# An antibody Fv against a rhodanese domain-containing protein

The starting design is an antibody Fv set against a rhodanese domain-containing protein from a Marinimicrobia bacterium. All structures and binding outcomes here are computed, not measured.

Target: MFKKKAYFKCISITEAKAVIKSKNAAFVDIRDESSFSNSHIPNAIHLTKNNMDSFLKNKNKYDHLIVYCYHGILSRDAAEFFIKQGFKNVYSLNGGFSEYAQTQTELQRNNEAKEIL

Starting design: VH: EVQLQESGPSLVKPSQTLSLTCSVTGDSVISFQSSWIRKFPGNKLEYMGYILFGGYTGYHPSLKSRISITRDTSKNQHYLQLSSVTTEDTATYYCANRKLEYWGEGTLVTVSA VL: DIVLTQSPATLSVTPGDSVSLSCRASQSVGDDLHWYQQKSHESPRLLIKYADERMSGIPSRFSGSGSGTDFTLSINSVETEDFGMYFCQQDTTSPFTFGGGTKLEIK

Predicted starting complex, target first:
Amino acid sequence: MFKKKAYFKCISITEAKAVIKSKNAAFVDIRDESSFSNSHIPNAIHLTKNNMDSFLKNKNKYDHLIVYCYHGILSRDAAEFFIKQGFKNVYSLNGGFSEYAQTQTELQRNNEAKEIL
Amino acid sequence: EVQLQESGPSLVKPSQTLSLTCSVTGDSVISFQSSWIRKFPGNKLEYMGYILFGGYTGYHPSLKSRISITRDTSKNQHYLQLSSVTTEDTATYYCANRKLEYWGEGTLVTVSA
Amino acid sequence: DIVLTQSPATLSVTPGDSVSLSCRASQSVGDDLHWYQQKSHESPRLLIKYADERMSGIPSRFSGSGSGTDFTLSINSVETEDFGMYFCQQDTTSPFTFGGGTKLEIK
Repeated sequence: MFKKKAYFKCISITEAKAVIKSKNAAFVDIRDESSFSNSHIPNAIHLTKNNMDSFLKNKNKYDHLIVYCYHGILSRDAAEFFIKQGFKNVYSLNGGFSEYAQTQTELQRNNEAKEIL
Repeated sequence: EVQLQESGPSLVKPSQTLSLTCSVTGDSVISFQSSWIRKFPGNKLEYMGYILFGGYTGYHPSLKSRISITRDTSKNQHYLQLSSVTTEDTATYYCANRKLEYWGEGTLVTVSA
Repeated sequence: DIVLTQSPATLSVTPGDSVSLSCRASQSVGDDLHWYQQKSHESPRLLIKYADERMSGIPSRFSGSGSGTDFTLSINSVETEDFGMYFCQQDTTSPFTFGGGTKLEIK
């Protein structure tokens, strides 16, 4: 019998805005402390070596995890790791925080409504 | 292409600390996450531990009191320290990426009085 | 710890023979079982990941099968470059462990 492994999805900022509206959904920031403190996606969980064990023990609190790094490359590997740890739906944010921040600057310039991200 | 290369002393005396460096080229993801593996005489492989994104580490329980895996992402280097070595720590030491797809050439470390 | 038991310890074969190498886990590892080849004076090379997914660049004569506790690496029509050590490895439960290996040698 051929088996298929569970796998994460790579998603855009637009798709992430839809996913974050789901019950028990969260952004997970895997960047360093200085980057997170400087700017991050609102309400993102900053995952560090100090809170990793607690986060893993509480995996059942989350139905959707949107993982991001600075450029969207390392977060793919992290998303795979979380799938293997038994998290339900895991996503990697394309373009990472860099692309998110660029999108936010464009929204401020156009004086558009508050974004959910 | 991705390349990993171990460096450090080939001979260490008992009770000293074994220190190895893994230098990475060709991939920024591997600069953040690595694994250390050793091969004992007799072809026994042991997964020693890893460092992941955010600096999170996991160690083999038998080594936990003696092992430290660290990194310097600005230098694309990962480091292994194993304290209080004995002759039983004589092995070829490898660094690899997290998923063990890319391996360094390995370095033989002999622990001898 | 999950113990991976590989059998046989040594296979002596003539090029052209087909062989099967066994890896048995002391408890279920699901599909988190990977196969490596190590030739003399070389580093291990990943052949098969997740029990049956052949890595890019690995000849089609290599295939993997199994799940849970019983796994097999098959080599159809062994070639002279295939001689060396073969290891299985699990990464489902820490500590991650390797099998004791099977030596594939020329008869």

Residues are numbered sequentially along each chain. VH CDR-H1 and CDR-H2 cover a largely hydrophobic patch around target I30, M52, L74 and F81. CDR-H3 pairs with target D77 and E80, while acidic VL residues meet target K5 and K84. Each design mutates the parent sequence, meaning the best one so far.

## 1. VH Q33→I and K99→I

VH Q33 touches target L74 and hydrogen-bonds to D77; VH K99 forms a salt bridge with target E80. Predicted binding takes a large loss. No reliable complex emerges, perhaps because isoleucine cannot partner either carboxylate.

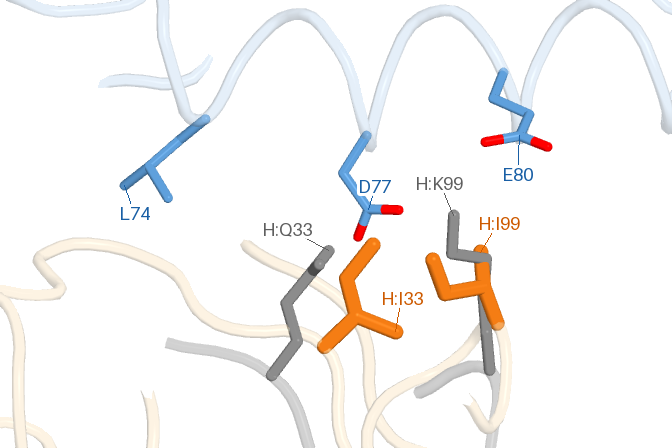
VH Q33→I and K99→I near target L74, D77 and E80, with old side chains gray, new ones orange and target residues blue. Only one of the repeated predictions is pictured each time, with dashes for its possible hydrogen bonds; some don't hold up in repeat predictions, and the text doesn't count them.

## 2. VH V29→A and Y56→F

VH V29 rests against target I73 and L74. VH Y56 contacts target K49, M52 and D53, hydrogen-bonding to the last. Modelled affinity drops steeply, and the Fv finds no convincing placement. Lost bulk, the missing hydroxyl or both could be responsible.

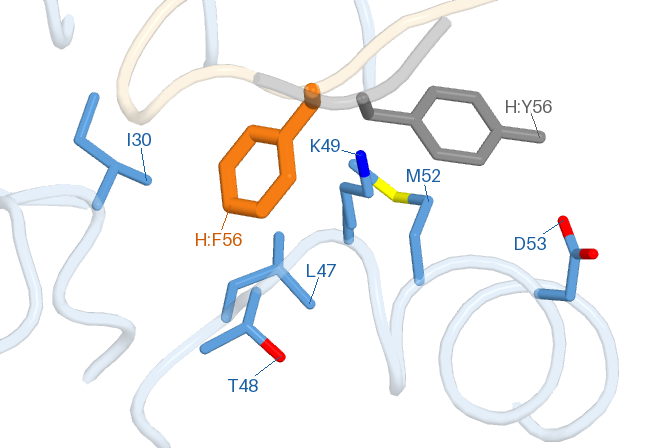
VH Y56→F beside target K49, M52 and D53.

## 3. VH G55→I and VL Y50→L

VH G55 grazes target K49; VL Y50 touches target K5 and hydrogen-bonds to E80. The pair brings a predicted affinity loss. VH I55 reaches target T48, and VL L50 keeps K5 without the hydrogen bond. The Fv shifts, plausibly costing it the VH V29 and F32 contacts that disappear.

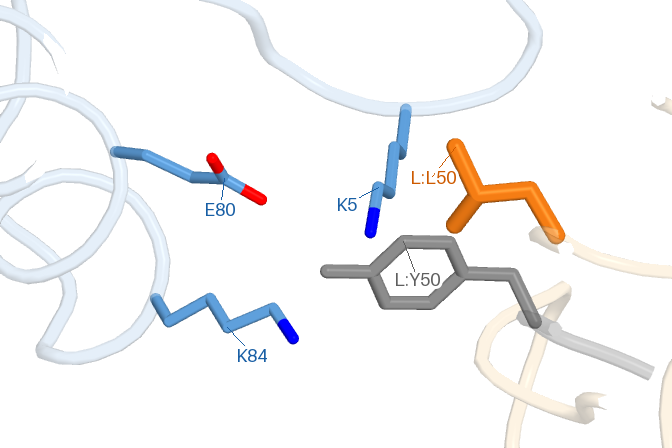
VL Y50→L among target K5, E80 and K84.

## 4. VL E53→D and D91→E

VL E53 and D91 form salt bridges with target K5 and K84, respectively. In a word, the prediction is neutral. VL E91 keeps its bridge, while the shorter VL D53 loses K5, and VH R98 lets go of target D77. Those two lost bridges appear dispensable here.

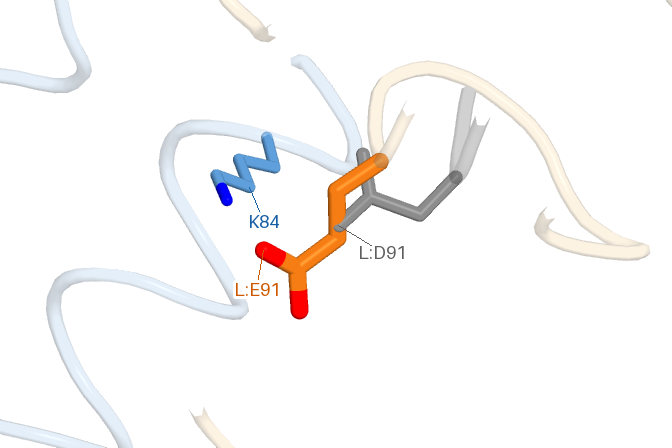
VL D91→E beside target K84.

## 5. VH F32→I and F53→T

VH F32 touches target L74, and VH F53 nestles among target I30, M52, L74, A78, F81 and F82. This design sharply reduces predicted binding and yields no dependable complex. Threonine probably cannot fill the ring's pocket, though VH I32 may contribute.

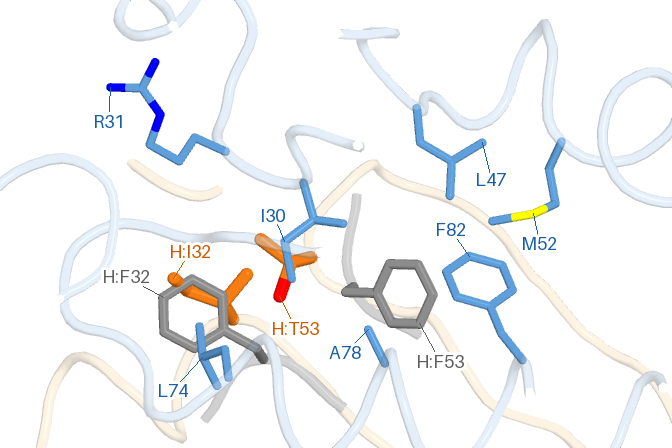
VH F53→T and F32→I around target I30, M52, L74 and F82.

## 6. VH G54→I

VH G54 only brushes target I30 and K49. The mutation is predicted to enhance affinity. Isoleucine contacts target I30, L47, T48, K49 and M52, apparently filling space that glycine leaves empty and outweighing the loss of VH V29 and Q33 contacts with target L74. This becomes the parent sequence.

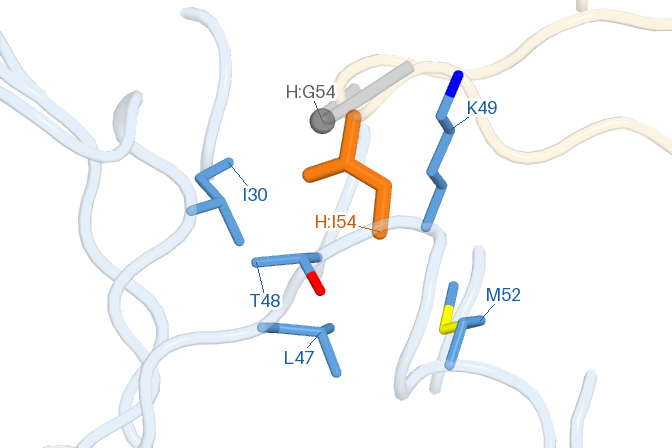
VH G54→I against target I30, L47, T48, K49 and M52.

## 7. VH G55→A

VH G55 sits at the fringe of target K49. The computed call is no change, and the parent sequence stays. Alanine hardly reaches K49 either, so its methyl seems to add little. A new salt bridge between VL D52 and target K3 brings no evident benefit.

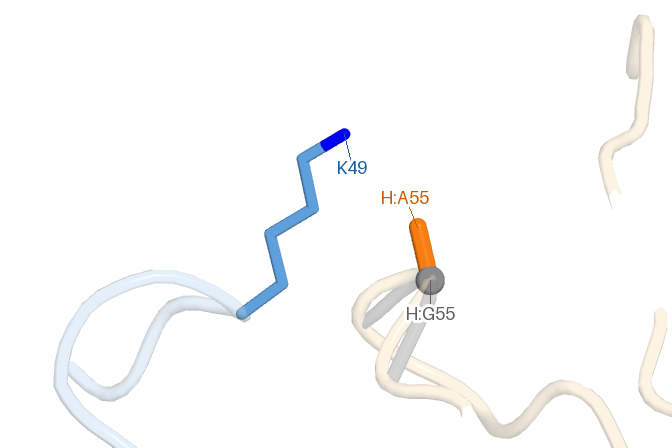
VH G55→A near target K49.

## 8. VH F53→D and I54→L

VH F53 contacts target I30, L74, A78 and F82, and VH I54 spans target I30, L47, T48, K49 and M52. Expected affinity falls a long way. Leucine keeps most of its contacts, but aspartate retains only L74 and lies near target D77. An emptied pocket and charge repulsion are the likely costs.

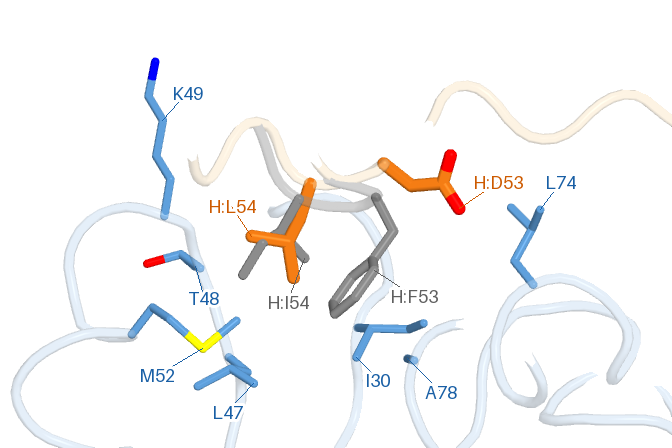
VH I54→L and F53→D near target I30, M52, L74 and A78.

## 9. VH K99→Y

VH K99 pairs with target E80. Tyrosine gives predicted parity and is not kept. It lies against target D77 and E80 and hydrogen-bonds to D77, which seems to make up for the lost salt bridge.

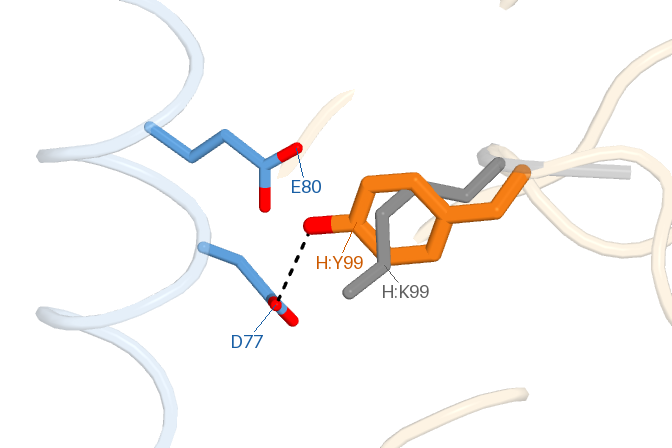
VH K99→Y beside target D77 and E80.

## 10. VH S34→I and I54→V

VH S34 makes no lasting target contact, while VH I54 touches target I30, L47, T48, K49 and M52. The prediction comes out better, and both mutations enter the parent sequence. Valine touches only I30 and T48, and VH I34 stays off the target, but VH Q33 regains target L74 and VH Y56 reaches F81. Either mutation might help the loops settle.

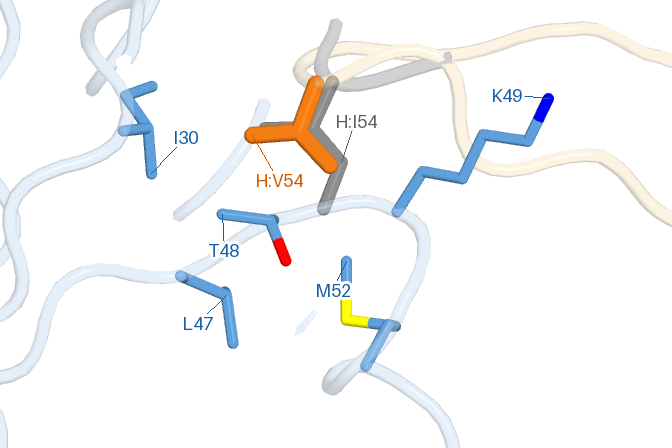
VH I54→V near target I30, T48 and M52.

## 11. VH V54→I and VL D31→N

VH V54 contacts target I30 and T48; VL D31 skims target K4. Together the mutations reduce modelled binding. Isoleucine adds target L47 and M52 and asparagine settles against K4, yet VH Y56 loses target F81. The extra bulk may displace that neighbor, though the lost VL charge could also matter.

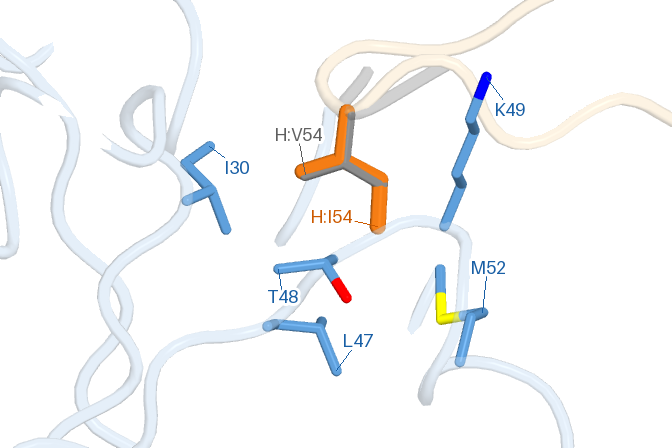
VH V54→I near target I30, L47, T48 and M52.

## 12. VH F53→I and R98→E

VH F53 fills its hydrophobic pocket, and VH R98 bridges target D77 and E80. The design is predicted to be strongly affinity-lowering. Isoleucine touches only target A78, and glutamate makes no stable contact. Poor pocket filling and an acid near acids are both plausible causes.

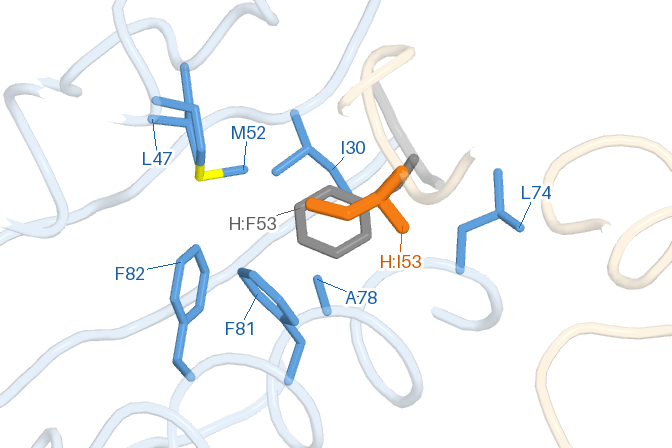
VH F53→I among target I30, L74, A78, F81 and F82.

## 13. VH F32→Q and L52→I

VH F32 now has no consistent target contact, and VH L52 leans on target F81. The computed call is a gain, so both join the parent sequence. Glutamine just reaches target L74 and isoleucine keeps F81. These contacts do not explain the improvement or show which mutation earns it.

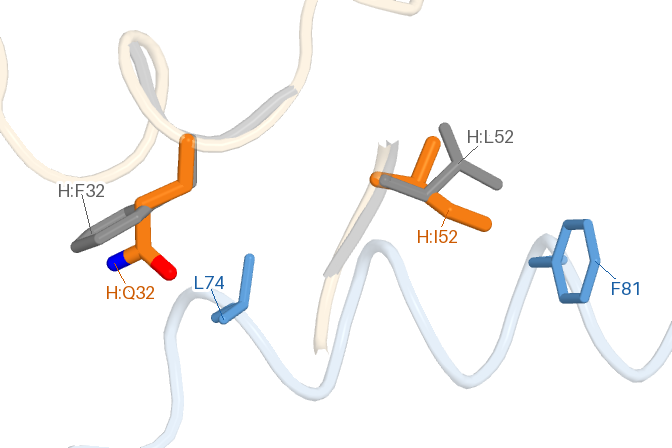
VH L52→I and F32→Q near target F81 and L74.

## 14. VH F53→Y

VH F53 is surrounded by target I30, M52, L74, A78, F81 and F82. With tyrosine, predicted affinity moves downward. The ring keeps only L74, the Fv shifts, and VH V54 loses a backbone hydrogen bond to target K49. The pocket seems unable to accommodate even an added hydroxyl.

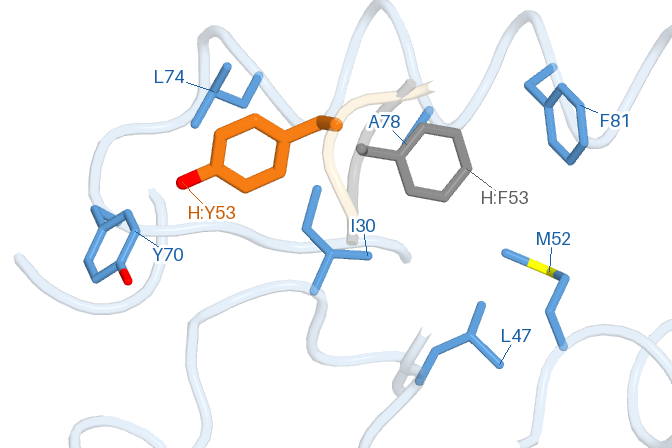
VH F53→Y among target I30, M52, L74, A78 and F81.

## 15. VH R98→N and VL Y50→W

VH R98 bridges target D77 and E80, and VL Y50 hydrogen-bonds to E80. The result is modelled parity, leaving the parent sequence unchanged. Asparagine disengages, while tryptophan rests on target K5. Either the lost polar contacts matter little or the larger ring offsets them.

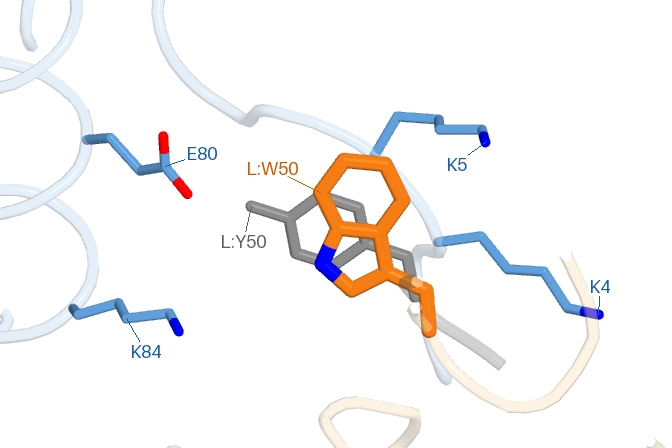
VL Y50→W near target K5 and E80.

## 16. VH G55→P and VL T92→I

VH G55 lightly touches target K49; VL T92 has no regular target partner. The predicted verdict is worse. Neither replacement adds contacts, and VH V54 loses both target I30 and its backbone bond to K49. Proline may distort CDR-H2, though it is not tested alone.

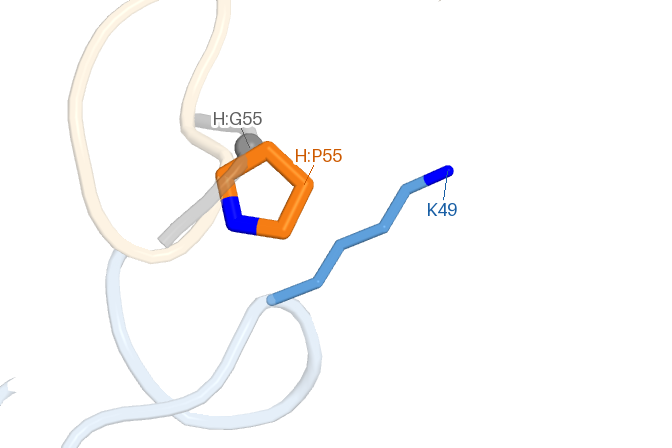
VH G55→P near target K49.

## 17. VH V54→I and G58→T

VH V54 touches target I30 and T48 and hydrogen-bonds to the K49 backbone; VH G58 stays clear of the target. The mutations reduce expected binding. Threonine makes no contact. Isoleucine touches more residues but lacks the backbone bond, and VH Y56 loses target L56 and F81. The echo of design 11 suggests crowding, although neither design isolates isoleucine.

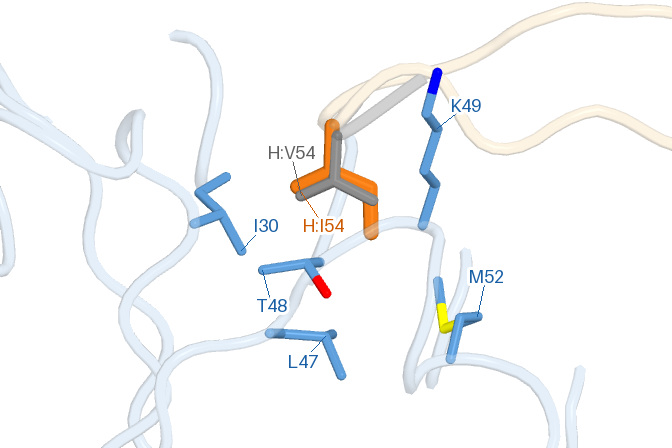
VH V54→I against target I30, L47, T48, K49 and M52.

## 18. VL D32→F and Y50→K

VL D32 forms a salt bridge with target K84, and VL Y50 hydrogen-bonds to target E80. The pair is predicted to preserve affinity and is not carried forward. Phenylalanine lies against E80 and K84, and lysine bridges E80. These gains may balance the lost salt bridges and the approach of VH R98 to the like-charged target K84.

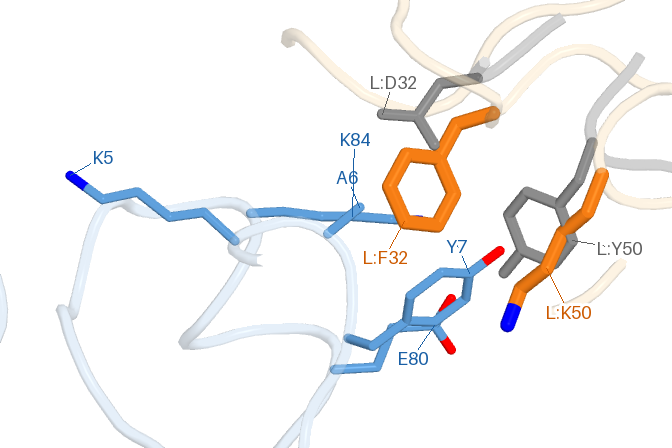
VL Y50→K and D32→F near target K5, E80 and K84.

## The best design

Design 13 is the best overall, with far better predicted binding than the start and a confidently modelled interface. It carries VH F32→Q, S34→I, L52→I and G54→V.

Final sequence: VH: EVQLQESGPSLVKPSQTLSLTCSVTGDSVISQQISWIRKFPGNKLEYMGYIIFVGYTGYHPSLKSRISITRDTSKNQHYLQLSSVTTEDTATYYCANRKLEYWGEGTLVTVSA VL: DIVLTQSPATLSVTPGDSVSLSCRASQSVGDDLHWYQQKSHESPRLLIKYADERMSGIPSRFSGSGSGTDFTLSINSVETEDFGMYFCQQDTTSPFTFGGGTKLEIK

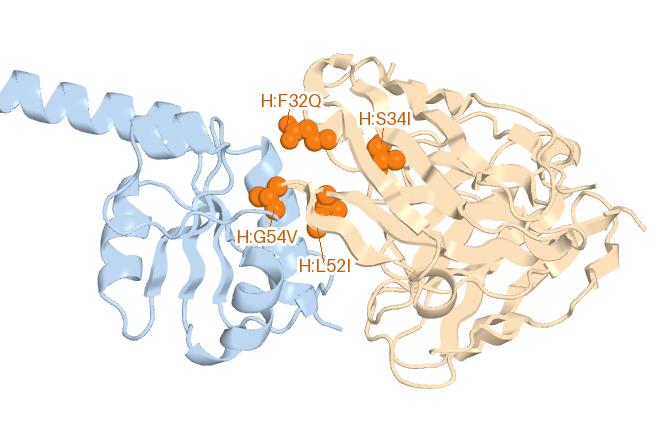
The final complex, with the target pale blue, the binder pale orange and side chains that differ from the start as orange spheres.

## What this target wants

The predictions favor a hydrophobic CDR-H2 anchor. Keep phenylalanine at VH 53, in the pocket formed by target I30, M52, L74, A78, F81 and F82. Every design replacing it fares worse, even with tyrosine as the only change. VH 54 favors a branched aliphatic residue against target I30 and T48: isoleucine beats glycine, and the best designs carry valine. Keep VH 55 to glycine or alanine, since the designs with isoleucine or proline there lose ground.

Around this anchor, retain aliphatic contacts from VH V29 to target I73 and L74 and from VH I52 to F81. Keep the hydrogen bonds from VH Q33 to target D77 and VH Y56 to D53. VH V29, Q33 and Y56 are only changed in paired mutations, so their individual importance is uncertain.

The charged rim looks more forgiving. Facing target D77 and E80, VH 98 and 99 appear to accept basic or neutral hydrogen-bonding side chains, while acids placed near that pair are best avoided. Acidic VL residues complement target K3, K5 and K84, but none of the swaps tried along this rim improves predicted binding.